# Fitting a minibinder to two loops of a protease inhibitor

The surface we are looking at is made mostly of two loops, which present leucines, isoleucines and prolines beside an aspartate and some exposed backbone. It belongs to our target, a serine protease inhibitor from Tulasnella sp. JGI-2019a.

Here is the target: MSIESGLYIVVNKANGHNIGRYPVEDRSLLPKRVMVLPQGVQAPMWIIEKKPDSNYTMKAGGAPASTQNSLLFVSLIDGIPPPAASWCITATPQHGENTYIIELDDKSAGWVVPDTNPDGGDLVQVQVKPLISTKSMPPQYPATELFTLIRIDRE

And here is the starting minibinder, 64 residues long: GSYKNYTEDQVDELYQYLAAMYSERELRKIDRRILRRNKNRRLRFLLKKVARRNGIYVTEDDDQ

A model of the two together, with the target as the first chain:
Amino acid sequence: MSIESGLYIVVNKANGHNIGRYPVEDRSLLPKRVMVLPQGVQAPMWIIEKKPDSNYTMKAGGAPASTQNSLLFVSLIDGIPPPAASWCITATPQHGENTYIIELDDKSAGWVVPDTNPDGGDLVQVQVKPLISTKSMPPQYPATELFTLIRIDRE
Amino acid sequence: GSYKNYTEDQVDELYQYLAAMYSERELRKIDRRILRRNKNRRLRFLLKKVARRNGIYVTEDDDQ
Repeated sequence: MSIESGLYIVVNKANGHNIGRYPVEDRSLLPKRVMVLPQGVQAPMWIIEKKPDSNYTMKAGGAPASTQNSLLFVSLIDGIPPPAASWCITATPQHGENTYIIELDDKSAGWVVPDTNPDGGDLVQVQVKPLISTKSMPPQYPATELFTLIRIDRE
Repeated sequence: GSYKNYTEDQVDELYQYLAAMYSERELRKIDRRILRRNKNRRLRFLLKKVARRNGIYVTEDDDQ
């Protein structure tokens, strides 16, 4: 149920797209956007590491996932806001095998794929917003808040 | 881990971004924090150089 530290591909359940940094980025040292990637883009790897408190760090291209203004970034330079976030990754077996919600460690907000891209196409930034669910037990989450984590370094 | 090949233009752009978002007091705190947390010698050198150029050199530290 709890995921192990390792290398993963992250896929949104609503659209089946991989999640990560876009392969063509500007060369600045500013935080980089975490996007819903178009079909055909090679899946980027995430390094997910379990911390002693059982929350996780998540890194793409060596940069830890962070959040600012309800958007998901990776932070290139330690010490520059937004700081690396600590993530609570919770299994949702009611939604399928290897299916999770990904929240800040205080559970105030989590990864959400927006339903629409205001700029058109498939290239949209992942949001970090309070998750919605039904009041049922277990709670039901919309597919835009659900992620499949596929381990790729085990064999 | 891969090799980081920082350029002066990248660090200058970063510094201009930080200076636009933060007060001088906050910027000095951020600068100290970056220098404390990052061991890459080129990054540290460029941060100090760019900070001096912009008049925000705030600390002597032991990275000599």

Every effect I describe comes from comparing predicted interfaces, so structures and outcomes alike are computed rather than measured.

The binder's first helix lies across the target's Leu29 and Leu30 and reaches its Ile80. The second follows the target loop from Ile77 to Pro81, and the third touches Ile77. A script makes each variant by mutating the best design so far, which I call the incumbent.

## The rim at the target's Asp78

We begin with arginine 37 to histidine and asparagine 38 to leucine. With these mutations in the binder, affinity is expected to fall sharply. In the incumbent, Arg37 forms a salt bridge with the target's Asp78, and Asn38, just past the second helix, hydrogen bonds to that aspartate's backbone. The variant cannot be placed reliably, but a mostly neutral histidine and a nonpolar leucine presumably forfeit those interactions.

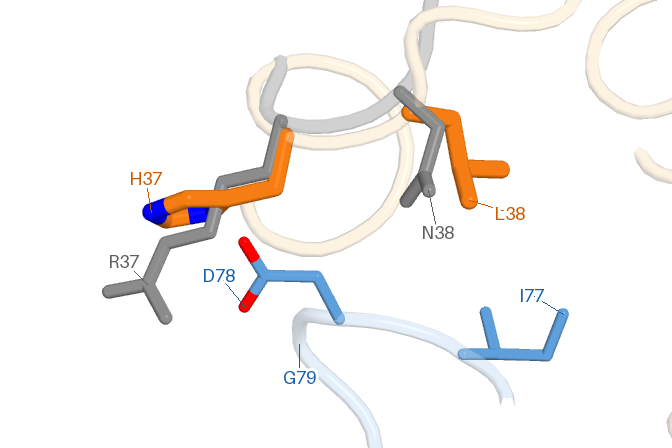
Arginine 37 to histidine and asparagine 38 to leucine, laid onto the earlier pose near the target's Asp78, with old side chains gray, new ones orange and target residues blue. Dashes in these pictures mark polar contacts in a single prediction; some don't hold up in repeat predictions, and the text doesn't count them.

Next the binder is modified through glutamate 13 to arginine and arginine 37 to lysine, and its predicted affinity falls. Glu13, on the first helix, only grazes the target's Ser28. Lysine keeps the charge of Arg37, though not the forked tip that suits the target's Asp78. With no trustworthy pose for the variant, either mutation could be responsible.

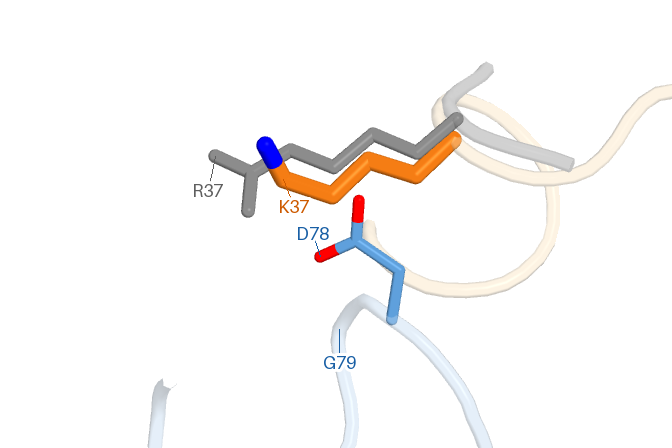
Arginine 37 to lysine, beside the target's Asp78 and Gly79.

## The helices facing the two loops

Now take tyrosine 17 to tryptophan with serine 23 to proline. Relative to the incumbent, this variant is predicted to bind better. Tyr17, on the first helix, rests against the target's Leu30, and the broader tryptophan ring reaches Pro31 and Ile80 as well. Binder position 23, in a loop, makes no lasting contact either way. I suspect the added hydrophobic coverage, although proline might stiffen that loop. Both mutations go forward.

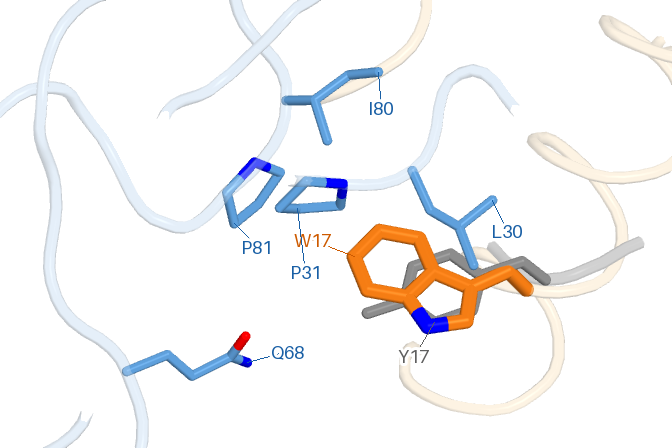
Tyrosine 17 to tryptophan, with the target's Leu30, Pro31 and Ile80.

Swapped into this new incumbent, isoleucine 34 to valine greatly boosts predicted binding. Here we can assign the credit, because the mutation comes alone. Ile34, on the second helix, meets the target's Ile77, Gly79 and Ile80, and valine gives up Ile77. The binder's Leu18 now reaches the target's Ile80, while its Trp17 leaves Ile80 and its Tyr6 leaves Ile77. Perhaps one less carbon lets the loop settle more comfortably against the helices. We keep Val34.

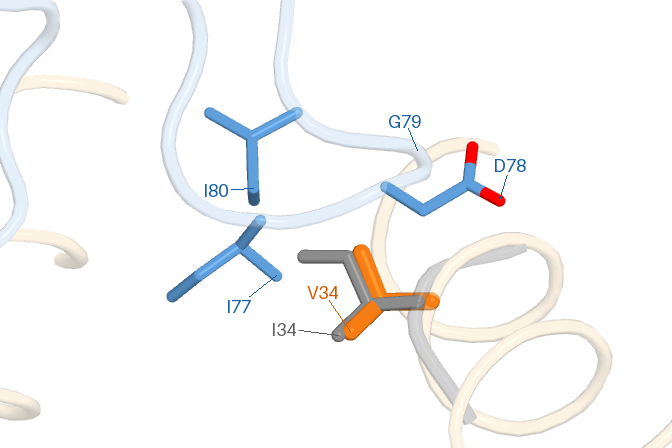
Isoleucine 34 to valine, against the target loop from Ile77 to Ile80.

Suppose we combine tryptophan 17 to tyrosine, alanine 20 to glycine, aspartate 31 to leucine and valine 34 to isoleucine. In that event, affinity is predicted to decrease. Tyr17 still covers the target's Leu30 and Pro31 and adds a hydrogen bond to Gln68, while binder positions 20 and 31 stay clear of the interface. Ile34 keeps valine's partners, but the binder's Leu18 loses the target's Ile80. That fits a preference for valine, though glycine may also loosen the first helix.

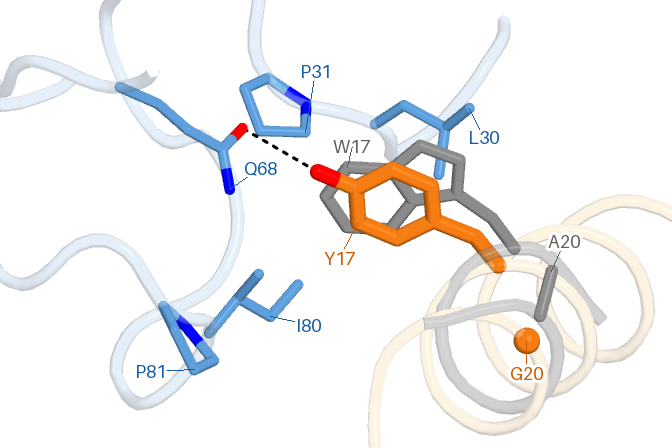
Tryptophan 17 to tyrosine and alanine 20 to glycine, with the target's Leu30, Pro31 and Gln68.

When the binder is altered through glutamate 60 to aspartate, its computed affinity holds about steady. This residue sits in the binder's tail, and neither acid engages the target in any sustained way. The incumbent stays.

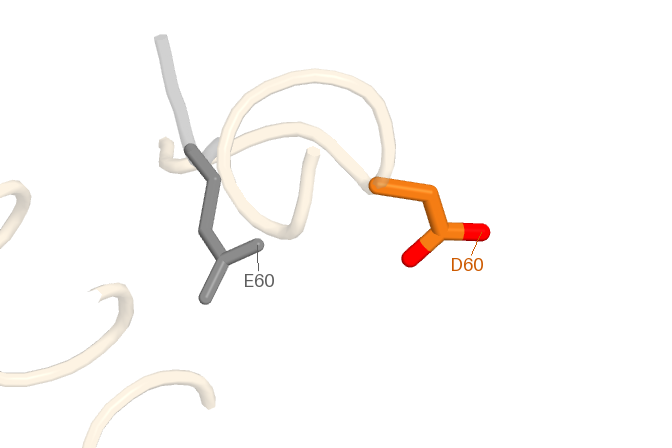
Glutamate 60 to aspartate, with the old binder laid onto the new pose and no target residue near enough to draw.

Compared with the incumbent, a variant with tryptophan 17 to tyrosine and threonine 59 to serine is expected to bind worse. Tyr17 again hydrogen bonds to the target's Gln68 and touches Leu30, but this time it loses Pro31, and the binder's Glu13 comes off Leu30. Since binder position 59 has no regular partner on the target, I infer that the larger ring is worth more here than the hydrogen bond.

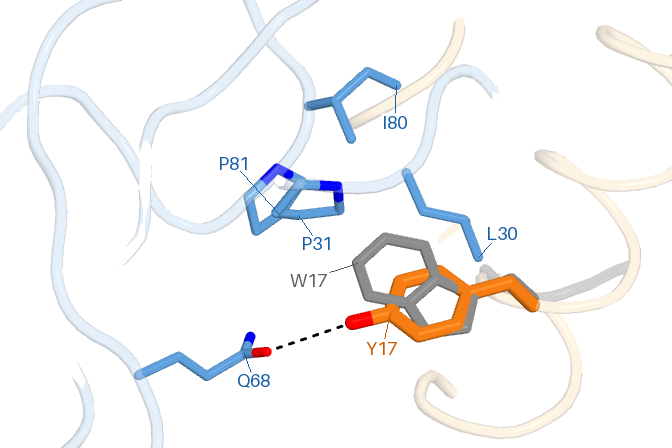
Tryptophan 17 to tyrosine, among the target's Leu30, Pro31 and Gln68.

## The hydrophobic centre and its borders

Introduced together, leucine 18 to phenylalanine, isoleucine 30 to lysine, arginine 37 to isoleucine and leucine 43 to isoleucine severely impair modelled binding. In the incumbent, Leu18 lies against the target's Ile80 and Pro81. The binder's Ile30 also meets Pro81, and its Leu43, on the third helix, meets Ile77. No dependable pose emerges. Putting a charge beside the proline and removing the salt bridge to the target's Asp78 are plausible costs, but we cannot separate them from the changes in shape.

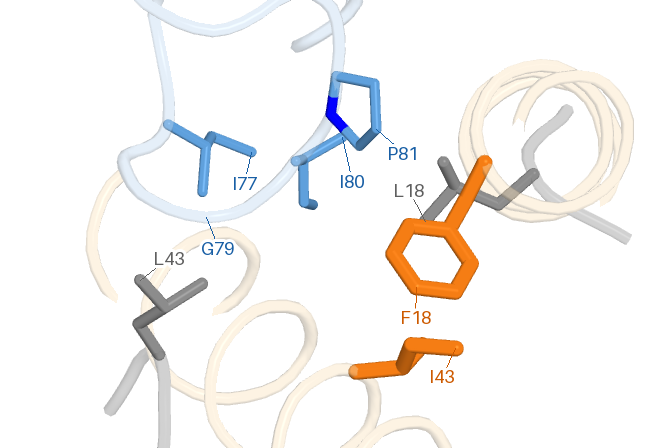
Leucine 18 to phenylalanine and leucine 43 to isoleucine, with the target's Ile77, Ile80 and Pro81.

If we make valine 11 to leucine, alanine 19 to lysine, methionine 21 to lysine and aspartate 31 to leucine, affinity is expected to increase. Val11, on the first helix, hardly reaches the target's Leu29, whereas the longer leucine sits against it. The binder's Tyr6 also regains the target's Ile77. Binder position 21 only brushes the target's Gln68 before and after, and positions 19 and 31 make no persistent contact. Leu11 is the likeliest contributor, though it is not isolated, and all four mutations enter the incumbent.

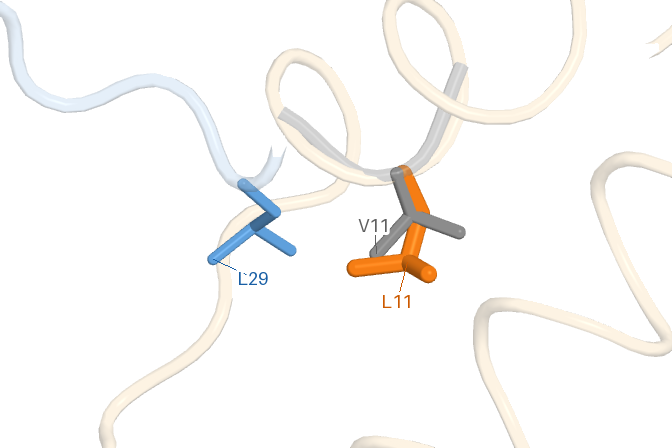
Valine 11 to leucine, next to the target's Leu29.

We then modify the binder through leucine 11 to methionine, lysine 21 to glutamate, isoleucine 30 to valine and asparagine 38 to tyrosine, and expected affinity drops steeply. The variant's placement is uncertain, so we know only what is disturbed: Leu11 on the target's Leu29, Lys21 near its Gln68, Ile30 on its Pro81 and Asn38 at its Asp78. A bulky tyrosine is unlikely to reproduce asparagine's close hydrogen bond to the backbone, which may be part of the cost.

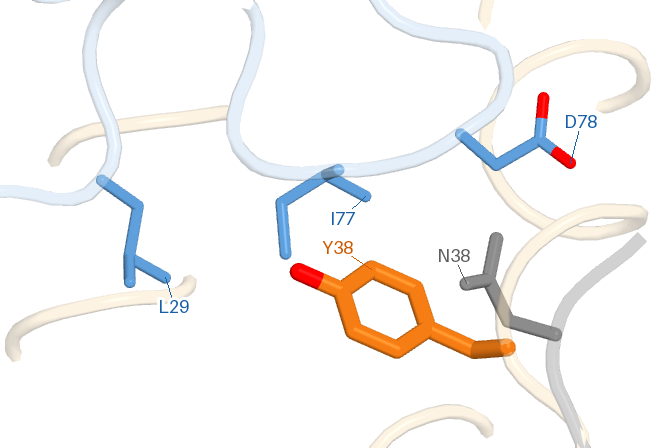
Asparagine 38 to tyrosine, laid onto the earlier pose near the target's Leu29, Ile77 and Asp78.

## Around the target's Gly79, Ile80 and Pro81

Set against the incumbent, tryptophan 17 to glutamine with valine 34 to alanine is predicted to bind far worse. Gln17 keeps the target's Leu30 but loses Pro31, and Ala34 merely skims the target's Gly79 and Ile80, where valine sits snugly. The binder's Leu14 also loses Ile80, although its Ile30 picks that residue up. Both mutations remove hydrophobic surface, and alanine looks too small for this space.

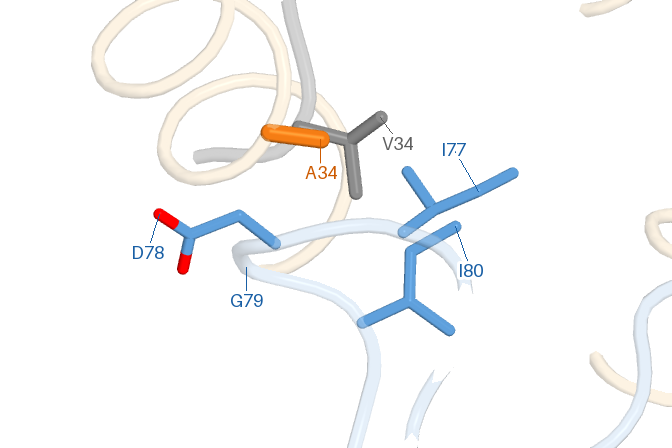
Valine 34 to alanine, facing the target's Asp78, Gly79 and Ile80.

Placed in the incumbent, isoleucine 30 to valine and arginine 33 to asparagine weaken predicted binding. Both shorten side chains on the second helix. Ile30 leans on the target's Pro81, which Val30 scarcely reaches. Arg33 lies along the target's Gly79 and hydrogen bonds to its backbone, whereas Asn33 loses the bond and keeps only a glancing touch. Reach appears to matter along this edge.

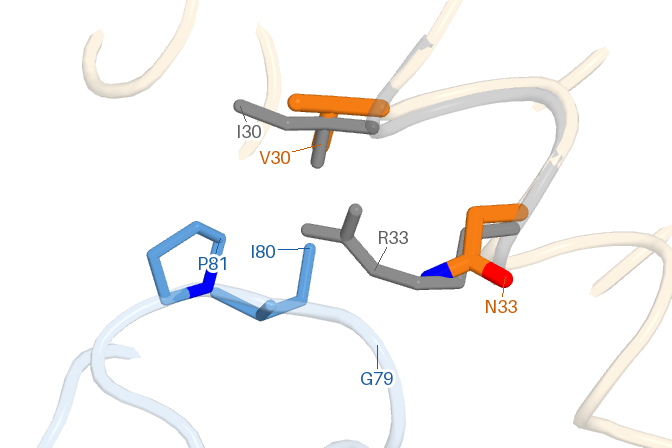
Isoleucine 30 to valine and arginine 33 to asparagine, by the target's Gly79, Ile80 and Pro81.

Should we pair isoleucine 30 to valine with valine 34 to isoleucine, modelled affinity decreases a great deal. The direct contacts do not explain this, since Val30 still meets the target's Pro81 and Ile34 its Gly79 and Ile80. On the first helix, however, Leu14 loses the target's Leu29 and Leu18 loses its Ile80. We have seen Leu18 disengaged alongside Ile34 before, which suggests that the extra carbon props the interface slightly open.

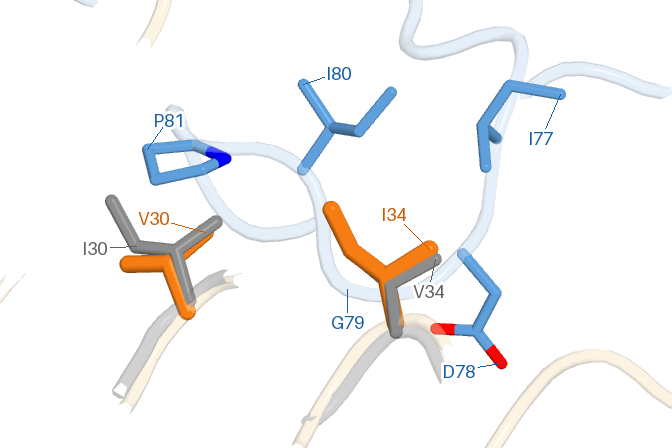
Valine 34 to isoleucine and isoleucine 30 to valine, along the target loop from Ile77 to Pro81.

Now the change comes through tryptophan 17 to phenylalanine and leucine 18 to lysine, and computed affinity falls a long way. In the incumbent, Trp17 covers the target's Leu30 and Pro31, and Leu18 contacts its Ile80. We have no reliable structure for the variant, but a smaller ring would offer less cover, and burying lysine's charge against an isoleucine would be costly.

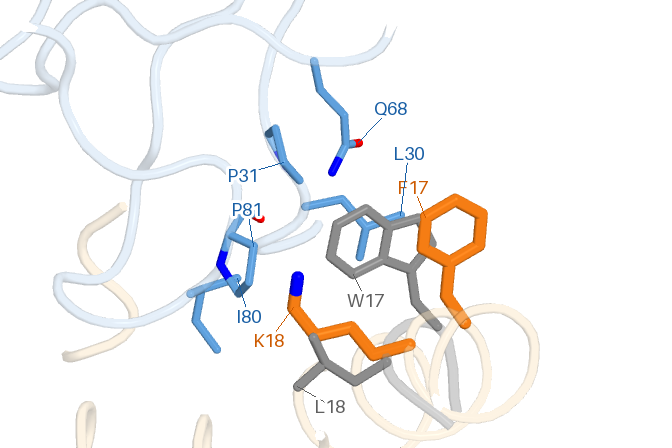
Tryptophan 17 to phenylalanine and leucine 18 to lysine, laid onto the earlier pose with the target's Leu30, Pro31 and Ile80.

Relative to the incumbent, glutamate 13 to serine with valine 34 to tyrosine is expected to bind much worse. Glu13 rests on the target's Leu30, and Val34 fits against its Gly79 and Ile80. The variant finds no convincing pose. If isoleucine already crowds binder position 34, an aromatic ring should crowd it more, though shortening residue 13 may contribute.

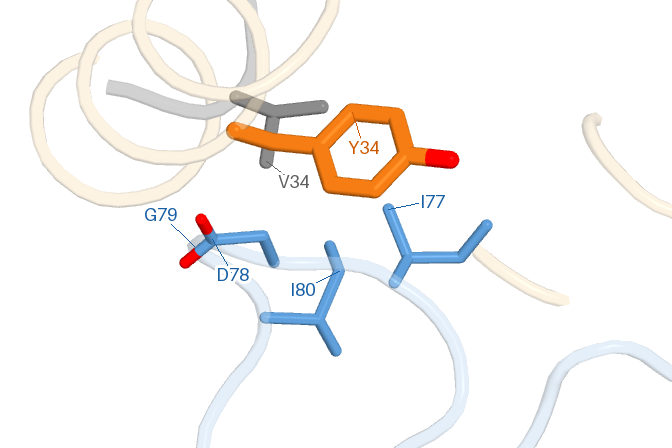
Valine 34 to tyrosine, laid onto the earlier pose beside the target's Ile77, Gly79 and Ile80.

Swapped in as a group, leucine 14 to phenylalanine, tyrosine 22 to methionine, valine 34 to serine and leucine 43 to tyrosine strongly impair expected binding. In the incumbent, Leu14 bridges the target's Leu29 and Ile80, while Tyr22, Val34 and Leu43 meet the target's Pro81, Ile80 and Ile77 respectively. The new arrangement is too uncertain to read. The added rings may overfill the centre while serine leaves a polar gap.

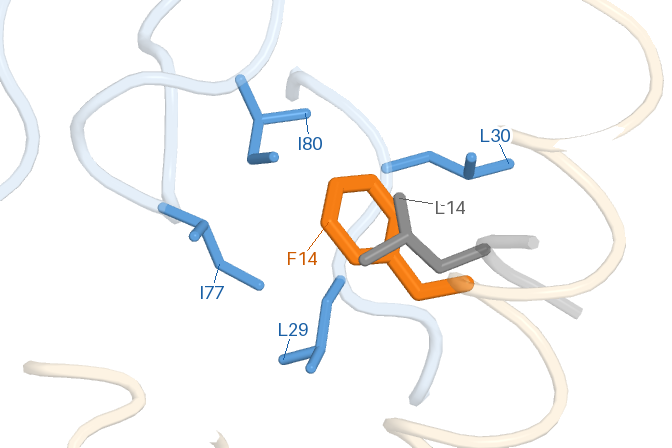
Leucine 14 to phenylalanine, among the target's Leu29, Leu30, Ile77 and Ile80.

## The whole interface

The best design overall carries Leu11, Trp17, Lys19, Lys21, Pro23, Leu31 and Val34. It is predicted to bind far better than the start, and its interface is modelled with confidence.

Here is its sequence: GSYKNYTEDQLDELYQWLKAKYPERELRKILRRVLRRNKNRRLRFLLKKVARRNGIYVTEDDDQ

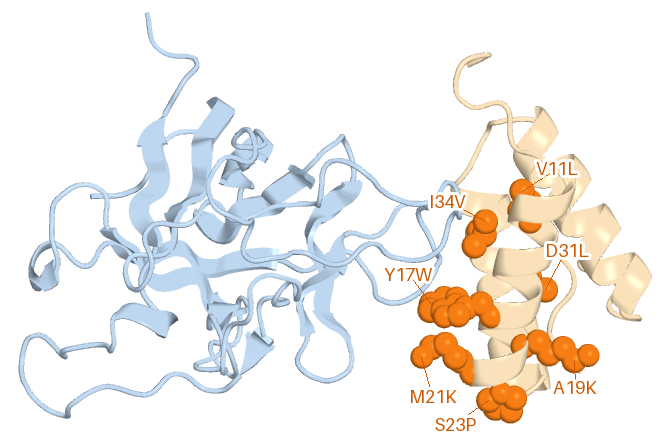
The final complex, with the target pale blue, the binder pale orange and side chains that differ from the start as orange spheres.

So what does this target want? The predictions favor a hydrophobic face spanning both loops. On the binder, that means leucines at 11, 14 and 18 over the target's Leu29 and Ile80, and a broad tryptophan at 17 over its Leu30 and Pro31. The binder's Tyr22 and Ile30 cover the target's Pro81, while its Tyr6 and Leu43 cover the target's Ile77. The clearest preference is for a compact valine at binder position 34.

Around that face, the predictions favor keeping the binder's Arg37 and Asn38 for the target's Asp78, and its Arg33 for the backbone of the target's Gly79, although that evidence comes from combined mutations. The binder's Gln10 bonds to the backbone of the target's Arg27 but is never varied. The designs predicted to bind best avoid smaller side chains at 17, larger or smaller ones at 34, and charges or extra rings in place of the central leucines and isoleucine.